The starting design was a 71-residue minibinder modelled against a bacterial gamma-butyrobetaine hydroxylase-like N-terminal domain-containing protein, with its first strand paired along a target strand.

Target sequence: MMAKMPIPTDITLHQKSRQLSLSYDAQHFHLSAEYLRVHSPSAEVQGHGPGQDVLQTNKESVAILKIEPVGHYAIKIYFDDGHDSGLFTWDYLYELATQYEHKWQTYLQRLQQAGFQRSTV

Starting design: QRVWAPVPPGAILKMRRSPFPNLRFLLYLEDENGNRSPEEERAIEEQLREAREENARYLREMRERERERER

A model of the two together, with the target as the first chain:
């Protein structure tokens, strides 16, 4: 049924607030750099199969240095902690945007269960 | 092709879908007030020129493939 996936009409990087804003016509989403970093699609974060993802810690202060289009299907995001191996496809960006609250709460629960506390700053 | 440097502090990076179908995003910087420098304006014009040329090549290739099938 669905023959095409949502592609952003506008992507805006706000360096000061460390947020990436995604617009899909009238829909607007705001994703923090930390959220994008800890959910990066790279093998370093996701592993090589289901259940093999690696909990990312100490990323509260990560910022995005630059964003680069890759072909017509993705963006590459360069983080200031040196991570630049994740290709964020349009499908994955939409998933991250539309499931932000759930994925963020899941991440916070994983940190708590592993005994990590996020910095307050 | 544009060489992308890290986004300067306080700047806003915009990636906006181009007017050409399925092809490119326009990338440019704005200051915190939403203004673009003359240098950025020229970079936008270059991106649009390149996209227009790519689209024209695509359409030419499609017409050539169509003629080959009708033979």
């Amino acid at each position: 049924m669905m023959a095409k996936m949502p592609i952003p009409t506008d992507i805006t990087l706000h360096q000061k607030s460390r947020q990436l804003s995604l617009s899909y016509d009238a829909q607007h989403f705001h994703l923090s750099a930390e959220y994008l970093r800890v959910h990066s699609p790279s093998a370093e974060v996701q592993g090589h199969g289901p259940g093999q993802d690696v909990l990312q810690t100490n990323k509260e202060s990560v910022a995005i240095l630059k964003i680069e289009p890759v072909g017509h299907y993705a963006i590459k995001i360069y983080f200031d902690d040196g991570h630049d191996s994740g290709l964020f496809t349009w499908d994955y960006l939409y998933e991250l945007a539309t499931q932000y609250e759930h994925k963020w709460q899941t991440y916070l629960q994983r940190l708590q269960q592993a005994g990590f506390q996020r910095s307050t700053v | 092709q544009r060489v992308w440097a890290p986004v300067p502090p306080g700047a806003i990076l915009k990636m906006r879908r181009s007017p050409f179908p399925n092809l490119r995003f326009l990338l440019y910087l704005e200051d915190e007030n939403g203004n673009r420098s003359p240098e950025e304006e020229r970079a936008i014009e270059e991106q649009l020129r390149e996209a227009r040329e790519e689209n024209a090549r695509y359409l030419r290739e499609m017409r050539e493939r169509e003629r080959e099938r009708e033979r």

Binder L13, M15 and R17 formed backbone hydrogen bonds with target L13, I11 and T9, respectively, while binder K14 and R16 made salt bridges to target D10. From the preceding loop, binder P6 and V7 met target L65. On the second strand, binder F25 rested against target I7 and W90, and binder L27 against target P69. All structures and outcomes here were computed, and none was backed by experiment. Each design was compared with its parent, the best design up to that point.

## Design 1: G10E, L13Q, M15R

In the parent, loop residue G10 grazed target Q15. On the first strand, binder L13 packed against target L13 and I67, and binder M15 against target I11, P69 and I75. When G10E, L13Q and M15R were introduced, predicted affinity fell sharply. No reliable binding pose emerged. Putting polar groups on a hydrophobic surface was a likely cause, although the three effects were not separated.

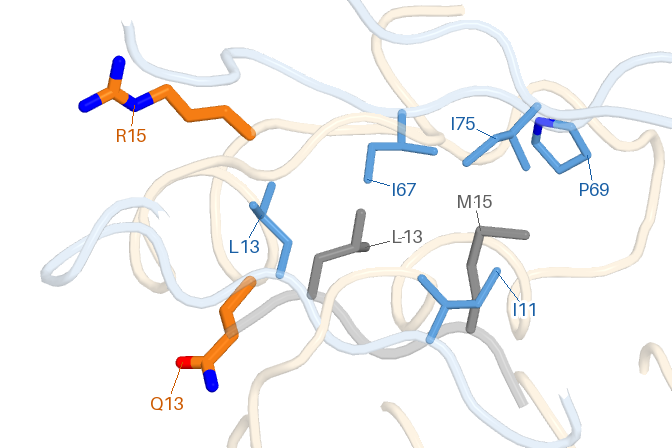
M15R and L13Q laid onto the parent's pose, with old side chains gray, new ones orange and target I11, L13, I67, P69 and I75 blue. Dashes in these pictures mark polar contacts in a single prediction; the description keeps to bonds found in a majority of the models.

## Design 2: M15Q

M15Q alone replaced the methionine lying against target I11, P69 and I75. The variant's predicted affinity sank far below the parent's, and the binder could not be placed with confidence. Glutamine is close to methionine in size, which suggested that the difficulty lay in burying a polar amide among nonpolar side chains.

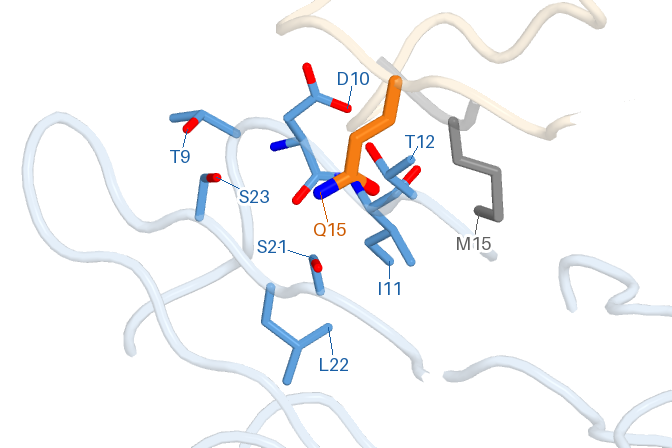
M15Q laid onto the parent's pose, near target T9, D10, I11 and T12.

## Design 3: W4L

W4L changed a binder loop residue that had made a backbone hydrogen bond to target K66. The variant was predicted to perform far better than the parent, and the change was carried forward. The leucine only brushed target K66, so the contacts did not explain the gain.

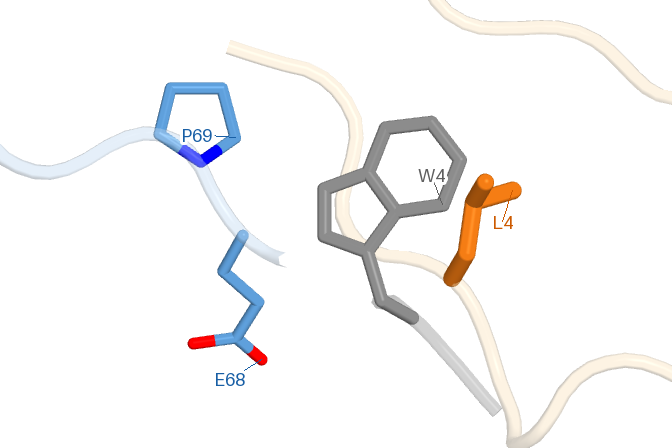
W4L beside target E68 and P69.

## Design 4: R24N

Binder R24 sat in the loop before the second strand, in marginal contact with target H72. With R24N in the binder, predicted affinity held, and the parent was kept. The asparagine lightly touched target G71, H72 and W90, and binder R16 lost its salt bridge to target D10. Neither that bridge nor the arginine at position 24 appeared essential.

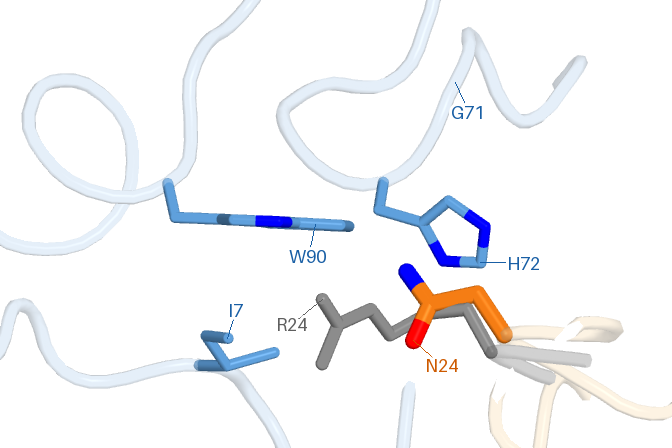
R24N with target I7, G71, H72 and W90.

## Design 5: K14F, N22G, R36P

This design combined K14F on the first strand with the loop changes N22G and R36P. Binder K14 had formed a salt bridge with target D10 and had both hydrogen-bonded to and packed against target T12. Binder N22 had skimmed target H72, and binder R36 had no lasting contact. Computed affinity dropped far below the parent's, and no dependable pose was found. Phenylalanine cannot make lysine's polar contacts, but the flexible glycine or rigid proline could equally have disturbed the fold.

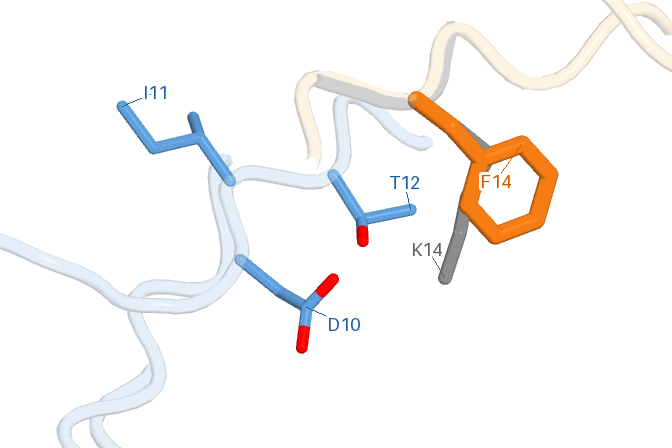
K14F with target D10, I11 and T12.

## Design 6: S18L, F25W

S18L altered a loop residue without a stable contact, and F25W enlarged the second-strand ring lying against target I7 and W90. The variant was predicted to outperform the parent and replaced it.

The tryptophan kept both contacts and also reached target P8, I11 and P69, whereas binder L18 remained unengaged. Among other shifts, binder L23 met target W90 and binder E32 formed a salt bridge with target K16, while binder K14 lost its polar contacts. Wider coverage of the hydrophobic surface was a plausible explanation, though F25W was not tested alone.

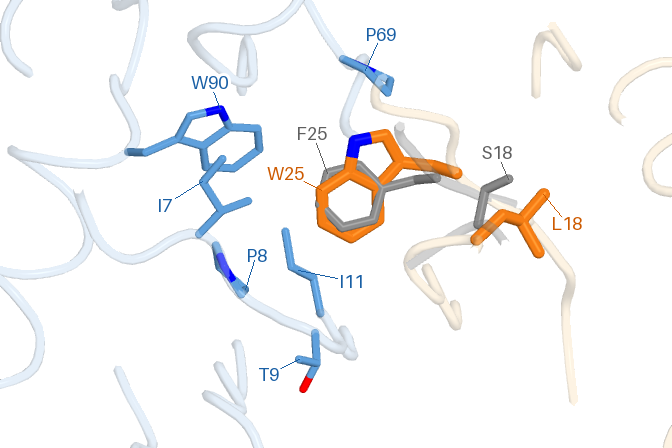
F25W and S18L with target I7, P8, I11, P69 and W90.

## Design 7: P6L, R17I, L27W

Binder P6 lay against target L65. Binder R17 paired with and packed against target T9 and hydrogen-bonded to the backbone of target I7, while binder L27 by now had no persistent contact. When P6L, R17I and L27W were put in, predicted affinity fell.

The new leucine added contact with target K66, but the isoleucine lost the bond to target I7 and the new tryptophan found no partner. Binder W25 also drew away from target I7 and P8, and binder L23 from target W90. Loosening of this region may have outweighed the added loop contact.

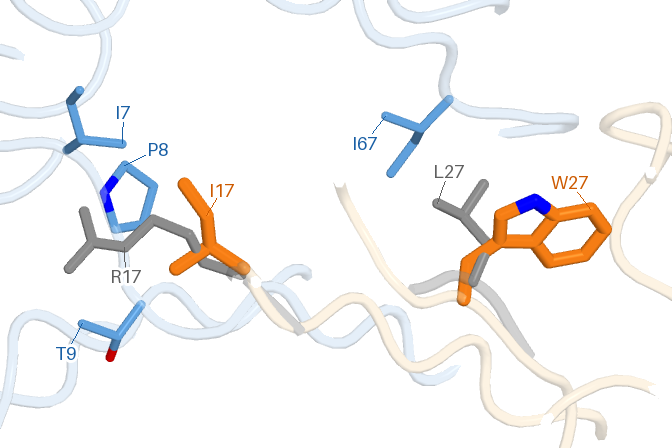
R17I and L27W with target I7, P8, T9 and I67.

## Design 8: M62E

M62E placed a charge in the binder's helix, at a position with no sustained target contact. The variant's predicted affinity stayed level with the parent's, and the change was not kept. The glutamate likewise engaged nothing on the target, consistent with a site outside the interface.

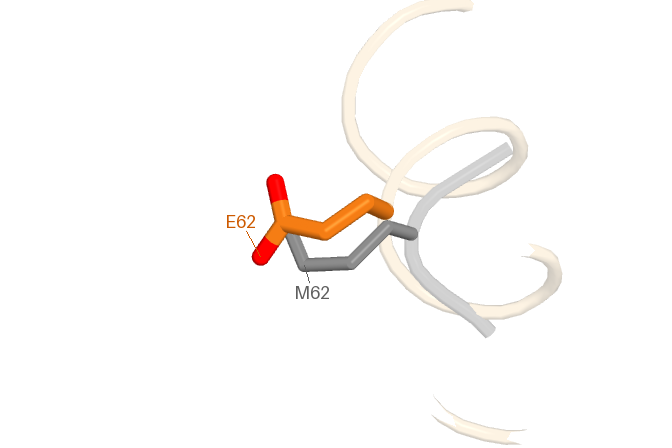
M62E, with no target residue near enough to be drawn.

## Design 9: R16V, N22P, L27M

R16V replaced a first-strand arginine that formed a salt bridge with target D10, N22P a loop residue grazing target H72, and L27M an unengaged second-strand leucine. In the predictions, this variant performed better than the parent, and all three changes were carried forward.

The methionine reached target P69, the valine only brushed target T9 and D10, and the proline still grazed target H72. Binder R17 gained a hydrogen bond to the backbone of target P8. Added packing, valine's preference for strands and a stiffer loop could each have contributed.

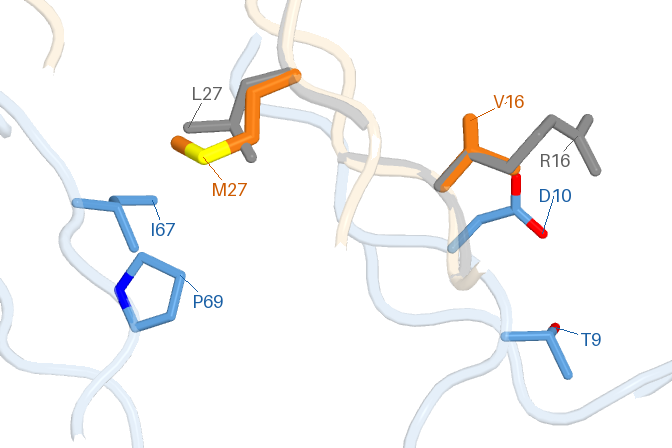
R16V and L27M with target T9, D10, I67 and P69.

## Design 10: M15L

Binder M15 now lay against target I11, I67 and P69. When M15L was introduced, predicted affinity was about the same, and the parent was retained. Leucine preserved the backbone pairing with target I11 but packed only against target P69, and binder L13 lost its packing with target L13. Set beside M15Q, this suggested that nonpolar character mattered more here than exact shape.

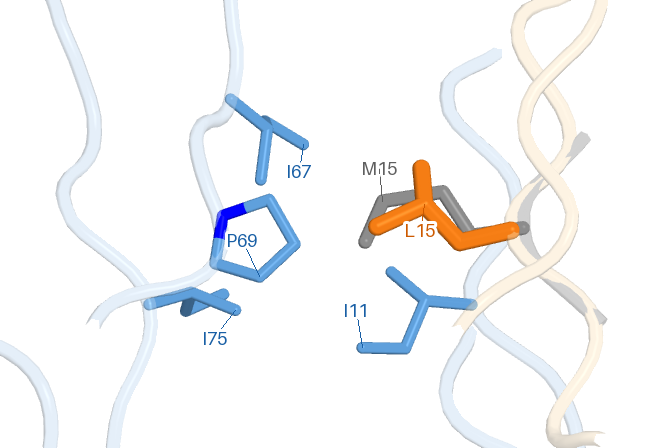
M15L with target I11, I67, P69 and I75.

## Design 11: L13I, M27A

L13I reshaped the side chain touching target L13 and I67, and M27A shortened the one touching target P69. The variant's modelled affinity fell below the parent's. Isoleucine kept its contacts with target L13 but missed target I67, and alanine no longer reached the target. Binder V7 also lost its packing against target L13 and its hydrogen bonds to target Q15 and L65. Reduced packing on both strands and a loosened loop probably shared responsibility.

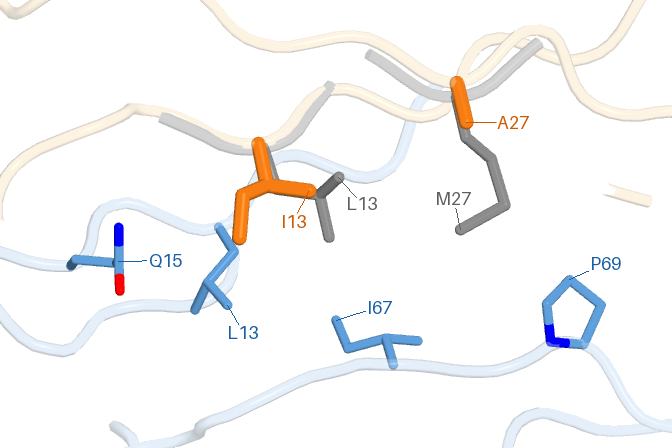
L13I and M27A with target L13, Q15, I67 and P69.

## Design 12: I12L, V16T, R17M

I12L, V16T and R17M all lay on the first strand. Binder I12 had packed against target H14, and binder V16 had brushed target T9 and D10. Binder R17 had contacted target T9 and bonded to the backbone of target I7 and P8. The variant was predicted to perform worse than the parent.

The leucine shifted to target T12, and the threonine hydrogen-bonded to target D10. The methionine kept the strand pairing and lay against target I7 and T9, without arginine's other hydrogen bonds. Losing the positive charge or the contact with target H14 may have been costly.

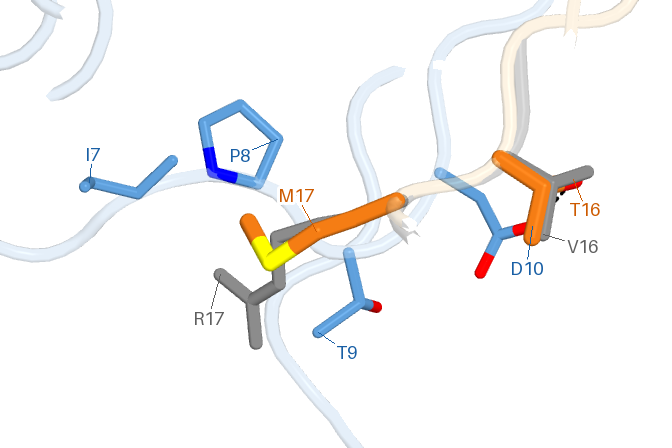
R17M and V16T with target I7, P8, T9 and D10.

## Design 13: V7L, K14N, L23T

Binder V7 packed against target L13 and Q15 and made backbone hydrogen bonds to target Q15 and L65. Binder K14 rested on target T12, and binder L23 on target H72 and W90. With V7L, K14N and L23T installed, predicted affinity declined.

The leucine kept the hydrogen bonds but traded packing against target Q15 for target K66. The asparagine scarcely touched the target, and the threonine exchanged its predecessor's packing for a backbone hydrogen bond to target H72. Poorer nonpolar contact at several sites was a likely reason.

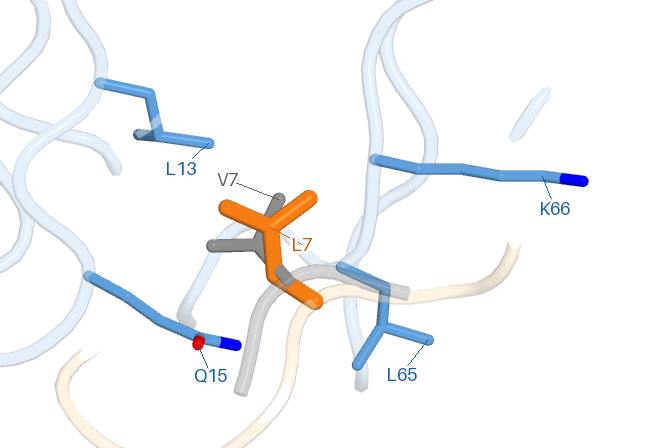
V7L with target L13, Q15, L65 and K66.

## Design 14: R17K

R17K replaced the arginine that lay on target T9 and bonded to the backbone of target I7 and P8. Computed affinity remained level with the parent's, and arginine was kept. Lysine maintained the strand pairing and packed against target I7 and T9 without those two bonds. They therefore seemed dispensable, at least when the side chain stayed long and positively charged.

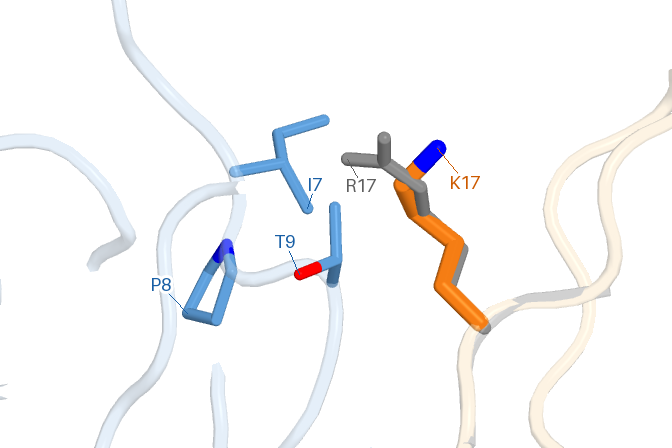
R17K with target I7, P8 and T9.

## Design 15: W25Y

W25Y changed the ring spanning target I7, P8, I11, P69 and W90. The variant was predicted to perform on par with the parent, which was retained. Tyrosine packed against target I11 and W90 and hydrogen-bonded to the backbone of target P8, as binder R17 lost its own bond there. Binder L23 gained contacts with target I7 and H72. These additions may have offset the smaller ring.

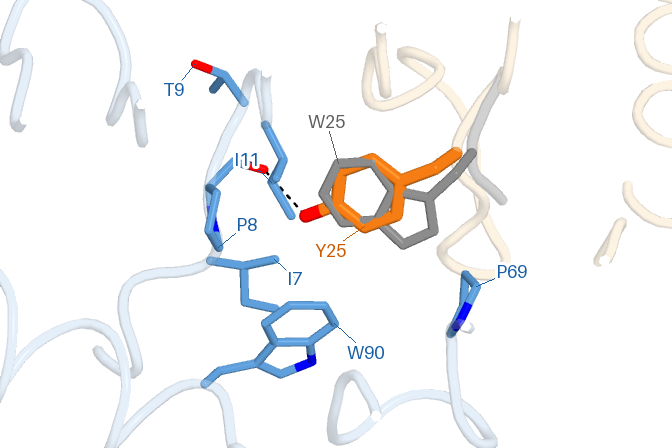
W25Y with target I7, P8, I11, P69 and W90.

## Design 16: Q1D, L13K, M15I

The binder's terminal Q1 grazed target P69, while binder L13 and M15 together covered target I11, L13, I67 and P69. When Q1D, L13K and M15I were introduced, predicted affinity fell. The aspartate made no stable contact. Both strand residues kept their backbone pairing, but lysine lost the side-chain packing and isoleucine retained only that with target I67. Binder K14 regained its polar contacts, which apparently could not make up for the thinner hydrophobic cover.

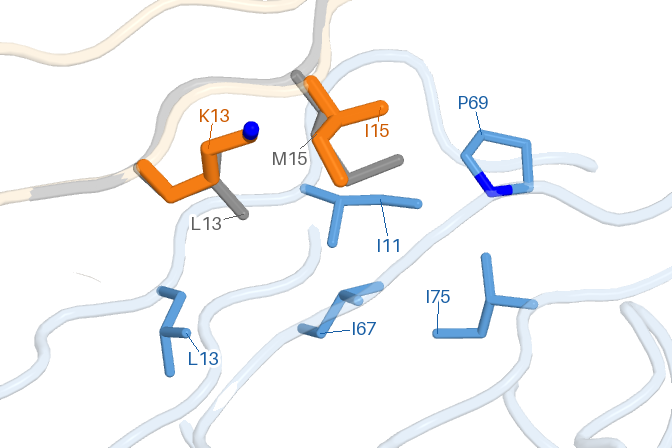
M15I and L13K with target I11, L13, I67, P69 and I75.

## Design 17: F20Y, P22N, W25P

F20Y changed an unengaged loop residue, P22N one that grazed target H72, and W25P the tryptophan covering target I7, P8, I11, P69 and W90. The variant's predicted affinity sank far below the parent's. Contacts at the two loop positions were unchanged, but proline touched only target P69, and binder R17 lost its bonds to target I7 and P8. Removing the ring and placing proline in a strand offered a likely explanation, although that change was not isolated.

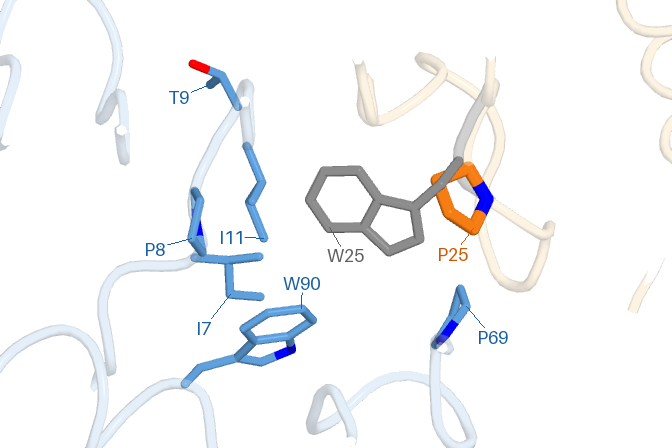
W25P with target I7, P8, I11, P69 and W90.

## Overall best design and interface preferences

Design 9 was the best overall, with a predicted interface that was confidently modelled and ranked far above that of the start. It carried W4L, R16V, S18L, N22P, F25W and L27M.

Final sequence: QRVLAPVPPGAILKMVRLPFPPLRWLMYLEDENGNRSPEEERAIEEQLREAREENARYLREMRERERERER

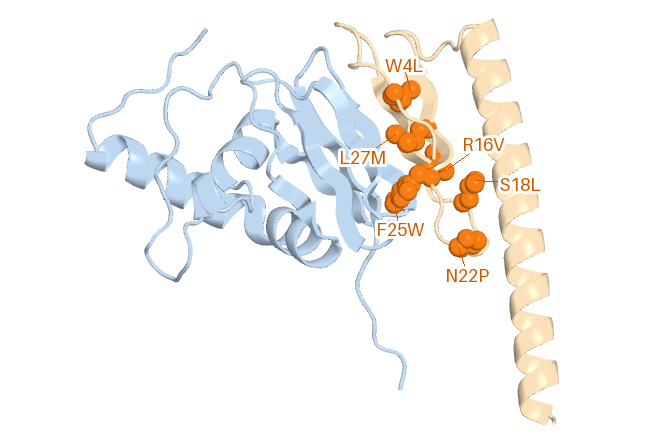
The final complex, with the target pale blue, the binder pale orange and side chains that differ from the start shown as orange spheres.

The predictions favored a binder strand paired with target T9, I11 and L13 and supported by hydrophobic side chains. These were leucine at binder position 13, against target L13 and I67, and methionine or leucine at position 15, toward target P69. Binder position 25 suited a large aromatic, tryptophan or tyrosine, against target I11 and W90, and position 17 suited arginine or lysine. Leucine was strongly preferred to tryptophan at binder position 4, for reasons the contacts did not reveal. Binder V7, I12, K14, L23 and M27 supplied the surrounding packing, though evidence for them came only from combined changes.

The salt bridges to target D10 appeared expendable, and binder positions 24 and 62 tolerated the changes tried. The clearest thing to avoid was a polar side chain at binder position 15. On the evidence of combined changes, the predictions also disfavored polar or beta-branched residues at binder position 13, uncharged residues at 17, smaller side chains at 23 and 27, and proline at 25.